Side-chain swaps in a minibinder against a DUF4142 domain

One isoleucine of the target, a DUF4142 domain-containing protein from Pseudomonadota, met both helices of the starting minibinder: the first hydrogen-bonded to its backbone and the second packed against it. The site around it mixed nonpolar and charged residues. All structures and binding outcomes here were predicted computationally, and none was measured in an assay.

Target sequence: MTIKLTTAAAAIALLFSTGGALGNDKPTDPQIAHIAYTAGVLDVEAAKQAIATSKNKTVVEFAESMLRDHESVNKQALDLVKKLNVTPEDNDTSKSLSQAAEAKRQELAKLKGGEFDKAYIEHEVAYHKQVNGALETLLIPSAQNAELKSLLETGLKLFQGHQQHAEHVAAALK

Starting binder: MTFPERAKAEQQRQAEAFHEDLKRRIEALRERGEDDPASINRALDDWDREQDQLFAEYLAALDRHAREEARRNR

A model of the two together, with the target as the first chain:
């Protein structure tokens, strides 16, 4: 009988930093469209969880802005892929984003009141930093179609505003 | 403006108005004390279905226009 004593206390923070490690291959335009659309859908779902859970007016108003703006950008993306006759293509980055979002949704579902509010807003800060970084360093540079690249650039400006808004709300919650 | 451009502008205006409608629905629930998560989620689900219908109507209008253009250009 083999006795192996392994102590593994690893904080794995890499699920939200996935684009750098496994997404170094340049994504194609169908994959870029899928990643951007998925990221928006996941933030809309997080916003709905916050609207249903939070009693804090500032947090709810933030979440309403997330829902409004990400749905708007996502509808523009659907419009564009239909115009271009492009089928968004699933990929490892989209799957990683979805898995991380499901884990976060379950974590937040255990929280109420101020603990929910802080955790949701901290997540939104980290999520936007991650997605905005991926847009700047990977998705926008890799996009081949000019209209897709332009939509991503417009989205990045809006999402940088979201990041700043989330940071402001986080400071107010402290 | 072309028809697709006008249709897109109208879709965006309607979507903005519909997001303001969601805020009113949520505020009304909160004012009535019906702001438990289940009640708010039902309102969100209803609103989602209605928004999806509006967007589907927009896409259908674009499809009709594209078919008319194709017929005209034969």
């Amino acid at each position: 009988m083999t006795i192996k004593l392994t102590t593994a206390a690893a904080a794995i923070a890499l699920l939200f930093s996935t684009g750098g490690a496994l997404g170094n291959d340049k994504p194609t335009d169908p994959q870029i469209a899928h990643i951007a659309y998925t990221a928006g859908v996941l933030d809309v779902e997080a916003a709905k969880q916050a609207i249903a859970t939070s009693k804090n007016k500032t947090v709810v108003e933030f979440a309403e802005s997330m829902l409004r703006d990400h749905e708007s950008v996502n509808k523009q993306a659907l419009d564009l892929v239909k115009k271009l006759n492009v089928t968004p293509e699933d990929n490892d980055t989209s799957k990683s984003l979805s898995q991380a979002a499901e884990a976060k949704r379950q974590e937040l579902a255990k929280l109420k009141g101020g603990e929910f509010d802080k955790a949701y807003i901290e997540h939104e800060v980290a999520y936007h930093k991650q997605v905005n970084g991926a847009l700047e360093t990977l998705l926008i540079p890799s996009a081949q179609n000019a209209e897709l690249k332009s939509l991503l650039e417009t989205g990045l400006k809006l999402f940088q505003g979201h990041q700043q808004h989330a940071e402001h709300v986080a400071a107010a919650l402290k | 403006m072309t028809f697709p451009e006008r249709a897109k502008a109208e879709q965006q205006r309607q979507a903005e108005a519909f997001h303001e409608d969601l805020k009113r629905r949520i505020e009304a629930l909160r004012e009535r004390g019906e702001d438990d998560p289940a009640s708010i989620n039902r309102a969100l689900d209803d609103w989602d279905r209605e928004q999806d219908q509006l967007f589907a109507e927009y896409l259908a209008a674009l499809d009709r226009h594209a078919r008319e253009e194709a017929r005209r250009n034969r």

A script chose the swaps, all in the binder. Each step was compared with the baseline, the best design up to that point.

Step 1 made E20M/R30V in helix 1. Glu20 had no steady target contact, while Arg30 hydrogen-bonded to the backbone of target Ile51, close to the like charge of target Lys55. The variant was predicted to bind far more loosely, with no reliable pose. Valine cannot donate that side-chain hydrogen bond, a likely cost, although the swaps were not separated.

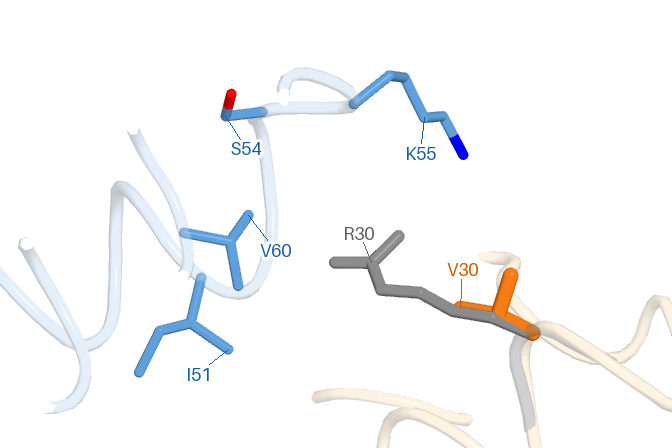
R30V beside target Ile51 and Lys55, with the old side chain gray, the new one orange and target residues blue. Each close-up shows one of several predicted models, with close polar atoms joined by dashes; the discussion ignores those that don't recur across predictions.

Step 2 made K8R/F55T. Lys8 in helix 1 only grazed target Asp79, and Phe55 in helix 2 packed against target Lys75 and Leu78. The modelled effect was strongly unfavorable, leaving the placement uncertain. K8R preserved the charge, so the smaller, more polar threonine was the likelier cause.

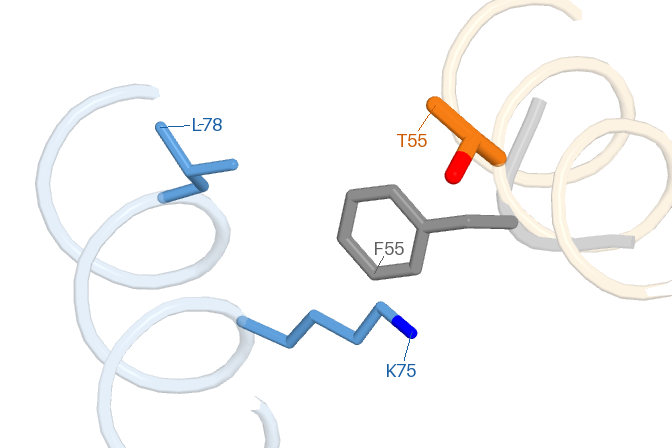
F55T with target Lys75 and Leu78.

Step 3 made L22M/Y58R. Leu22 in helix 1 rested on target Leu67, while Tyr58 in helix 2 both packed on and hydrogen-bonded to target Asp79. Judged against the baseline, the pair conferred greatly diminished predicted binding, and no dependable pose emerged. Arginine could in principle pair with aspartate, but losing the ring or adding a flexible methionine may have outweighed that.

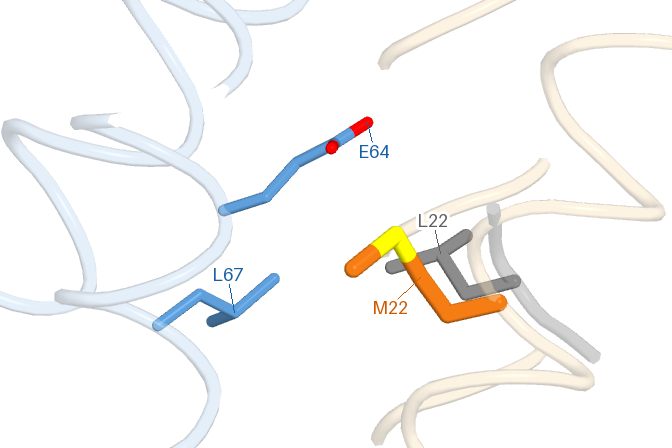
L22M with target Glu64 and Leu67.

Step 4 examined I40S in helix 2, where the isoleucine packed against target Ile51 and Ala52. Computed binding was sharply diminished, and the binder could not be placed with confidence. A small, polar serine probably left this nonpolar patch uncovered.

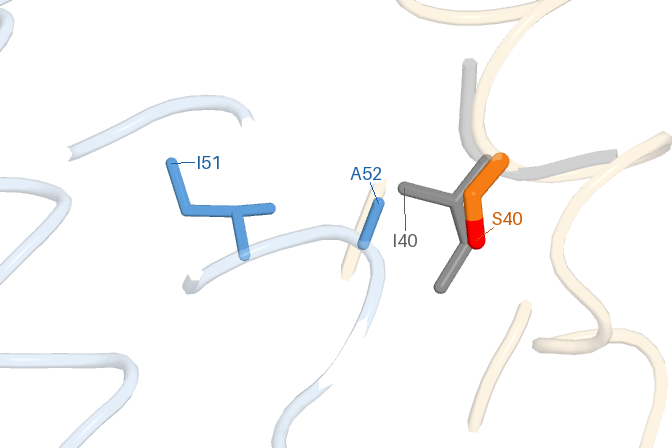
I40S with target Ile51 and Ala52.

Step 5 made D48R/L62A in helix 2. Asp48 formed a salt bridge with target Lys48 but also lay near target Glu71, and Leu62 brushed target Asp79. With these swaps, the binder was expected to grip far worse and had no settled pose. The charge reversal plausibly turned attraction to the lysine into repulsion, though the shortened residue 62 may have contributed.

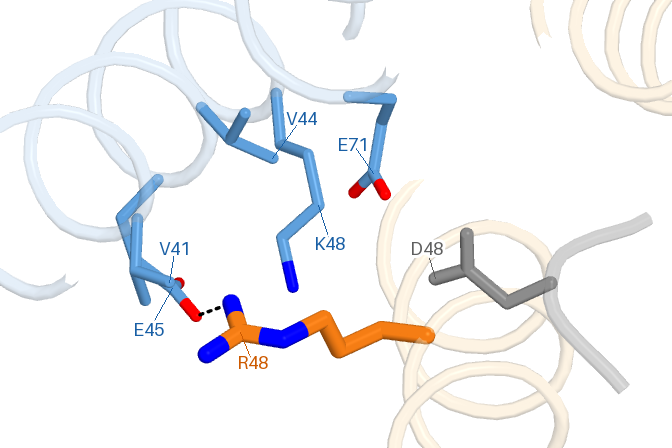
D48R with target Glu45, Lys48 and Glu71.

Step 6 made I26T/R30L in helix 1. Ile26 made no lasting target contact, and Arg30 supplied the hydrogen bond to the target's Ile51 backbone. Predicted binding was much looser, without a credible pose. Leucine cannot replace that bond, and threonine may also have weakened the binder's own packing.

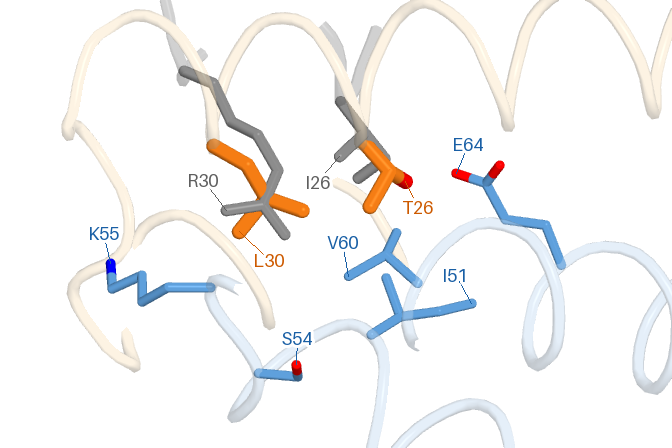
I26T/R30L with target Ile51, Lys55, Val60 and Glu64.

Step 7 made K8E/I26Y, changing the lysine that skimmed target Asp79 and the isoleucine without a steady target partner. The prediction was highly unfavorable, and the pose was unresolved. The original contacts did not explain this, though repulsion from Asp79 or crowding by the tyrosine was possible.

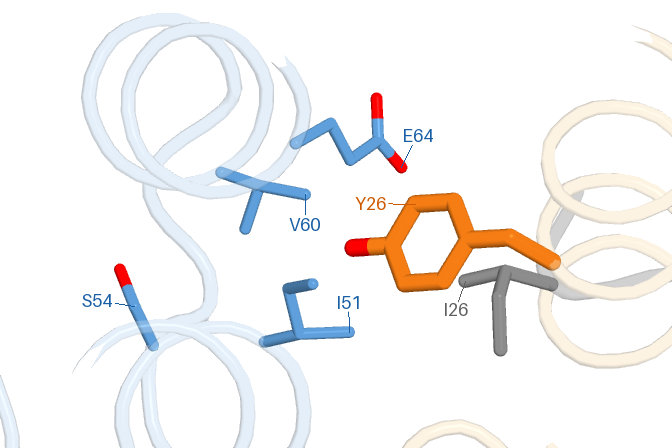
I26Y with target Ile51, Val60 and Glu64.

Step 8 made H19V in helix 1, where the histidine lay against target Leu67 and Arg68. Relative to the baseline, it conferred far weaker modelled binding and no trustworthy pose. Valine, short and branched near the backbone, probably could not cover the surface that the ring had reached.

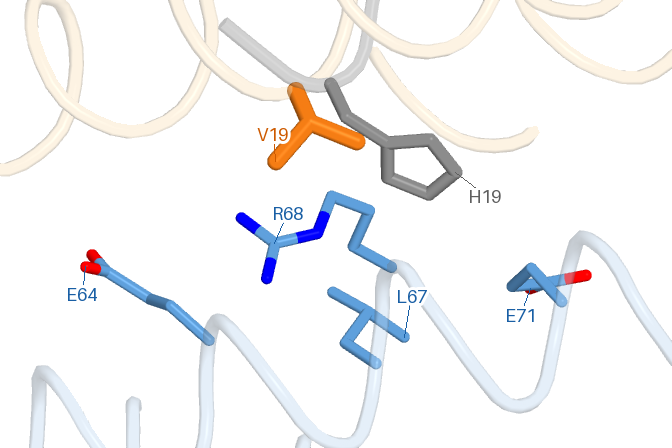
H19V with target Glu64, Leu67, Arg68 and Glu71.

Step 9 examined R30T, replacing only the arginine bonded to the backbone of target Ile51. Predicted binding fell steeply, and the placement became unreliable. Threonine can donate a hydrogen bond but was presumably too short to make this one. Arginine's reach thus appeared to matter more than its proximity to target Lys55.

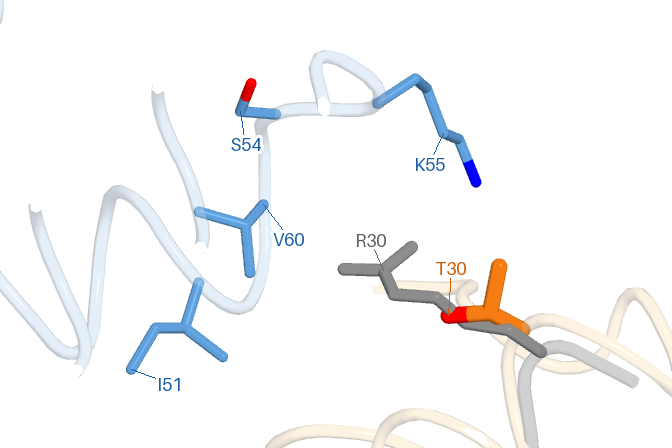
R30T with target Ile51, Ser54, Lys55 and Val60.

Step 10 made P37L in helix 2, where the proline touched target Ala52. With leucine, the binder was computed to grip much worse and lacked a convincing pose. Proline often suits the first turn of a helix, so the swap may have disturbed the local backbone or simply added too much bulk.

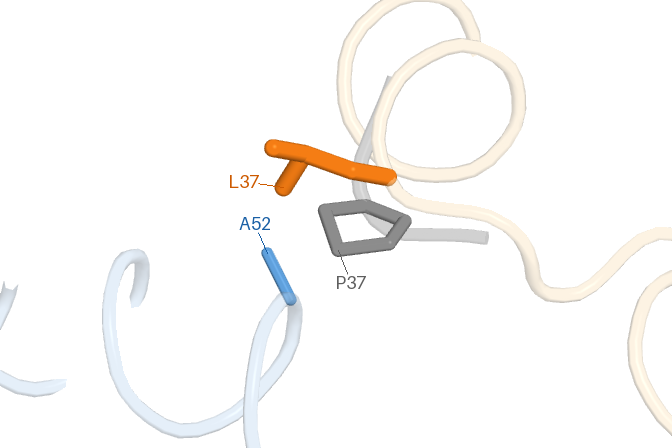
P37L with target Ala52.

Step 11 made L59Q/D63E in helix 2. Leu59 packed on target Lys82, and Asp63 formed a salt bridge with the same lysine. The variant was predicted to bind more tightly and became the baseline. Gln59 retained the packing and Glu63 the salt bridge, so the contacts did not readily explain the gain. A polar amide may have suited these charged surroundings, and glutamate favors helices more than aspartate does, but neither swap was tested alone.

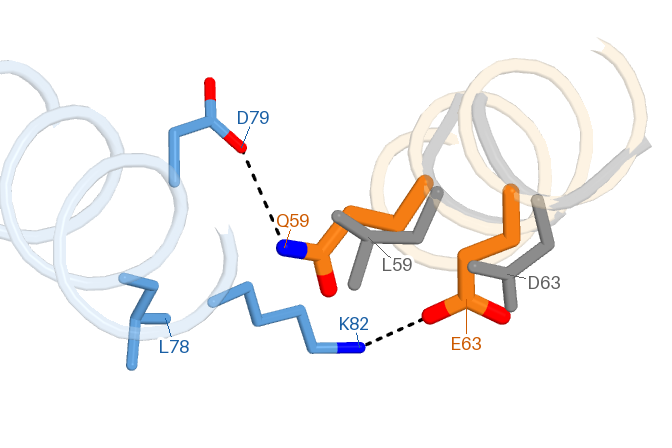
L59Q/D63E with target Leu78, Asp79 and Lys82.

Step 12 made H19F. In the new baseline, His19 packed on target Arg68 and hydrogen-bonded to target Glu71. The modelled effect was strongly favorable, and the swap was carried forward. Phe19 gave up the hydrogen bond and packed against target Glu64 and Arg68, while binder Asp52 gained a salt bridge to target Lys75. The larger, nonpolar ring probably covered the carbon stems of Glu64 and Arg68 better than histidine or valine could.

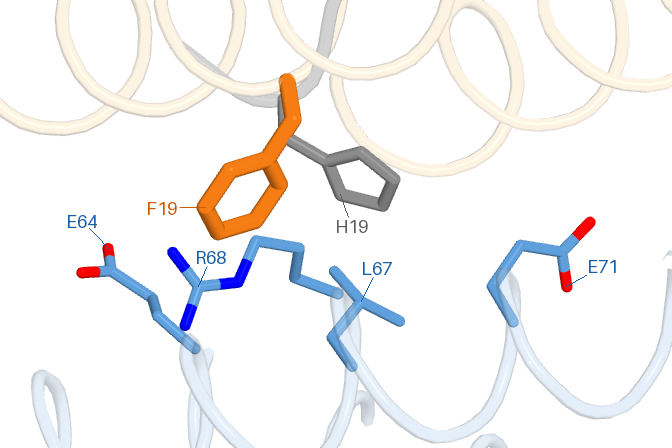
H19F with target Glu64, Leu67, Arg68 and Glu71.

Step 13 made F19L/W47E. Phe19 lay on target Glu64 and Arg68, and Trp47 in helix 2 on target Leu67 and Glu71. Against the baseline, the pair conferred much poorer predicted binding. The pose shifted, with Leu19 on target Glu64 and Leu67 and Glu47 making no steady contact. Binder Gln11 picked up target Lys75, Gln76 and Asp79, but binder Arg30 and Ile40 lost their links to target Ile51, and binder Asp35 its salt bridge to target Lys55. Removing both rings and introducing an acid near Glu71 plausibly displaced the binder.

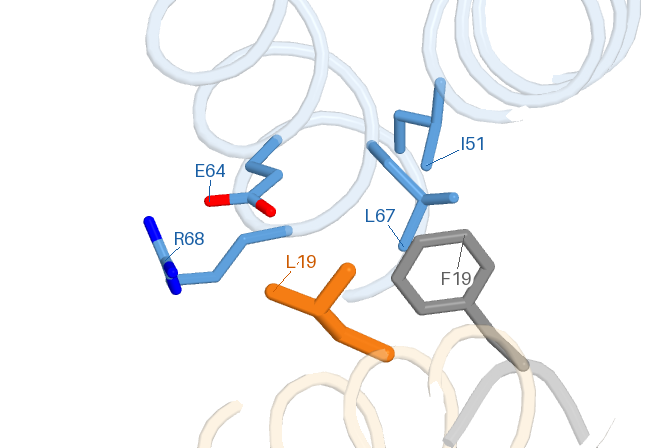
F19L with target Ile51, Glu64, Leu67 and Arg68.

Step 14 examined Q51L in helix 2, where the glutamine only lightly touched target Glu71 and Lys75. Computed binding was severely diminished, with no well-defined pose. Such slight contacts hardly accounted for the loss, although leucine may have been a poor neighbor for charged groups that an amide could help solvate.

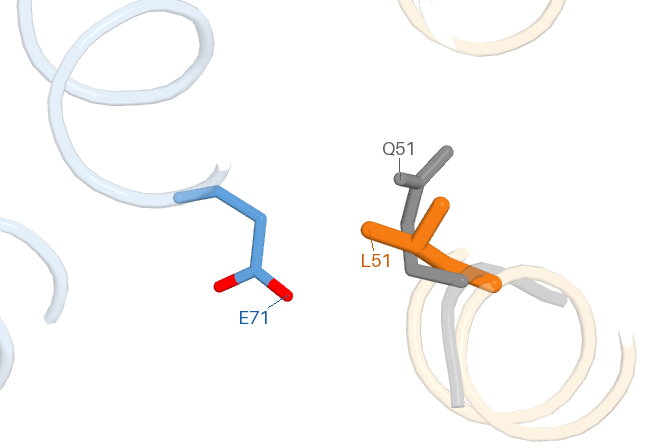
Q51L with target Glu71.

Step 15 made W47H, replacing the tryptophan packed on target Leu67 and Glu71. With histidine, the binder was predicted to grip about the same, and the baseline kept Trp47. His47 and binder Gln51 both gained hydrogen bonds to target Glu71, and binder Asp52 no longer sat close to that like charge. These polar gains apparently offset the lost packing.

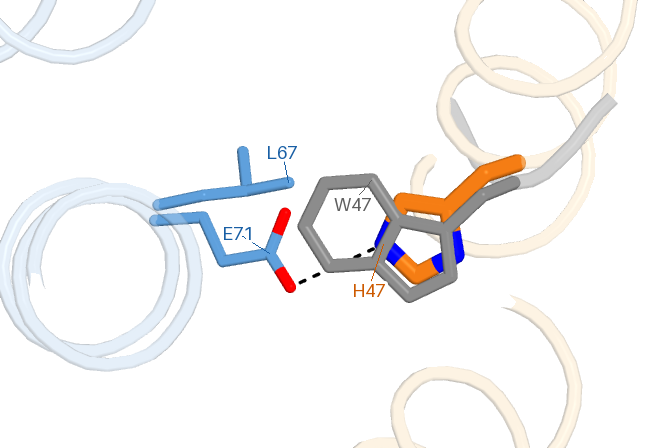
W47H with target Leu67 and Glu71.

Step 16 made D35W/L44T. Asp35, in the binder's loop, formed a salt bridge with target Lys55, and Leu44 in helix 2 packed on target Lys48 and Ile51. The variant was expected to bind far more loosely, and its position was uncertain. Losing the charge pair, the nonpolar cover or both could have been responsible.

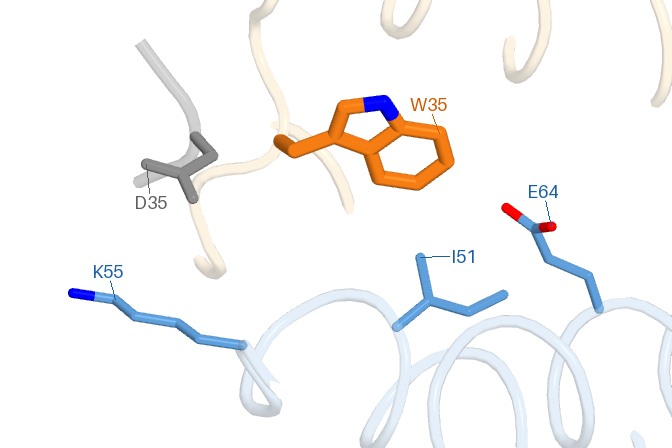
D35W with target Ile51, Lys55 and Glu64.

Step 17 made R30L/W47Y. Arg30 bonded to the backbone of target Ile51 and packed on target Val60, while Trp47 covered target Leu67 and Glu71. The computed result was very unfavorable, with no reliable pose. Every variant lacking Arg30 had fared similarly, so the loss could not be assigned to tyrosine.

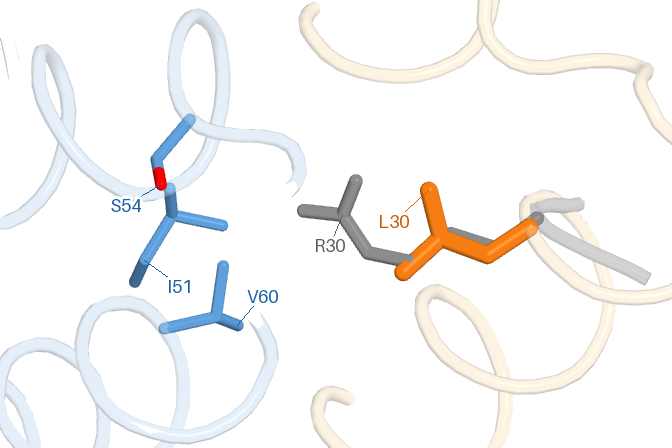
R30L with target Ile51, Ser54 and Val60.

Step 18 made W47I/Q59M. Trp47 rested on target Leu67 and Glu71, and Gln59 in this baseline hydrogen-bonded to target Asp79 while packing on target Lys82. Compared with the baseline, the pair conferred far weaker predicted binding and no clear placement. Isoleucine offered neither a ring nor a donor for Glu71, and methionine lacked the amide for Asp79; either may have mattered.

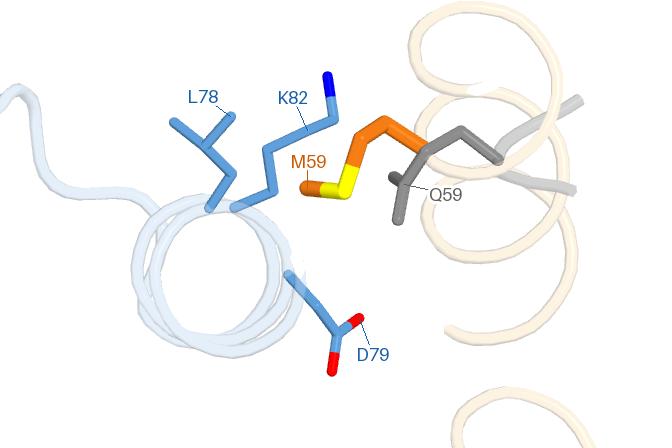
Q59M with target Leu78, Asp79 and Lys82.

The best design overall was that of step 12, carrying H19F/L59Q/D63E. It was predicted to bind far better than the start, with a confidently modelled interface, although the Glu63 salt bridge was no longer among its main contacts.

Final binder: MTFPERAKAEQQRQAEAFFEDLKRRIEALRERGEDDPASINRALDDWDREQDQLFAEYQAALERHAREEARRNR

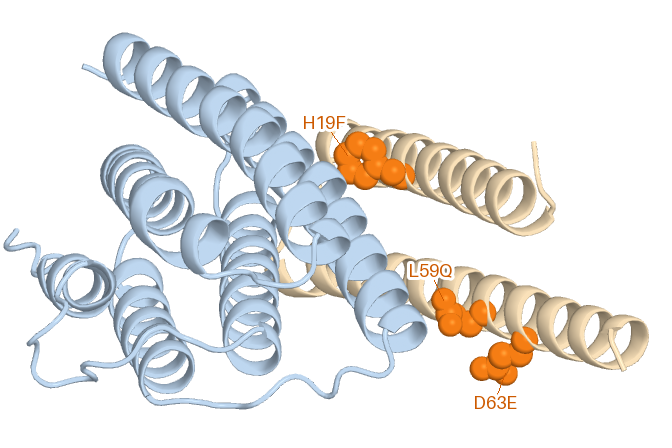
The final complex, with the target pale blue, the binder pale orange and side chains that differ from the start as orange spheres.

The predictions favored a binder that held the target's Ile51 region with a long hydrogen-bond donor, Arg30, and a nonpolar side chain, Ile40, while retaining Pro37. They favored an aromatic ring at binder position 19, with phenylalanine the best tried, against target Glu64 and Arg68. Position 47 accepted either tryptophan's packing or histidine's hydrogen bond to target Glu71, and position 51 preferred glutamine to leucine. Near target Asp79 and Lys82, the polar pair Gln59 and Glu63 was favored.

Support for other binder positions came only from paired swaps or modelled contacts: Leu44 on target Lys48 and Ile51, the rings of Phe55 and Tyr58 along target Lys75 to Asp79, and Asp35, Asp48 and Asp52 opposite target Lys55, Lys48 and Lys75, respectively. The predictions argued against small side chains at positions 19, 30 and 40 and leucine at 37 or 51, and, less directly, against an acid at 47 or a base at 48.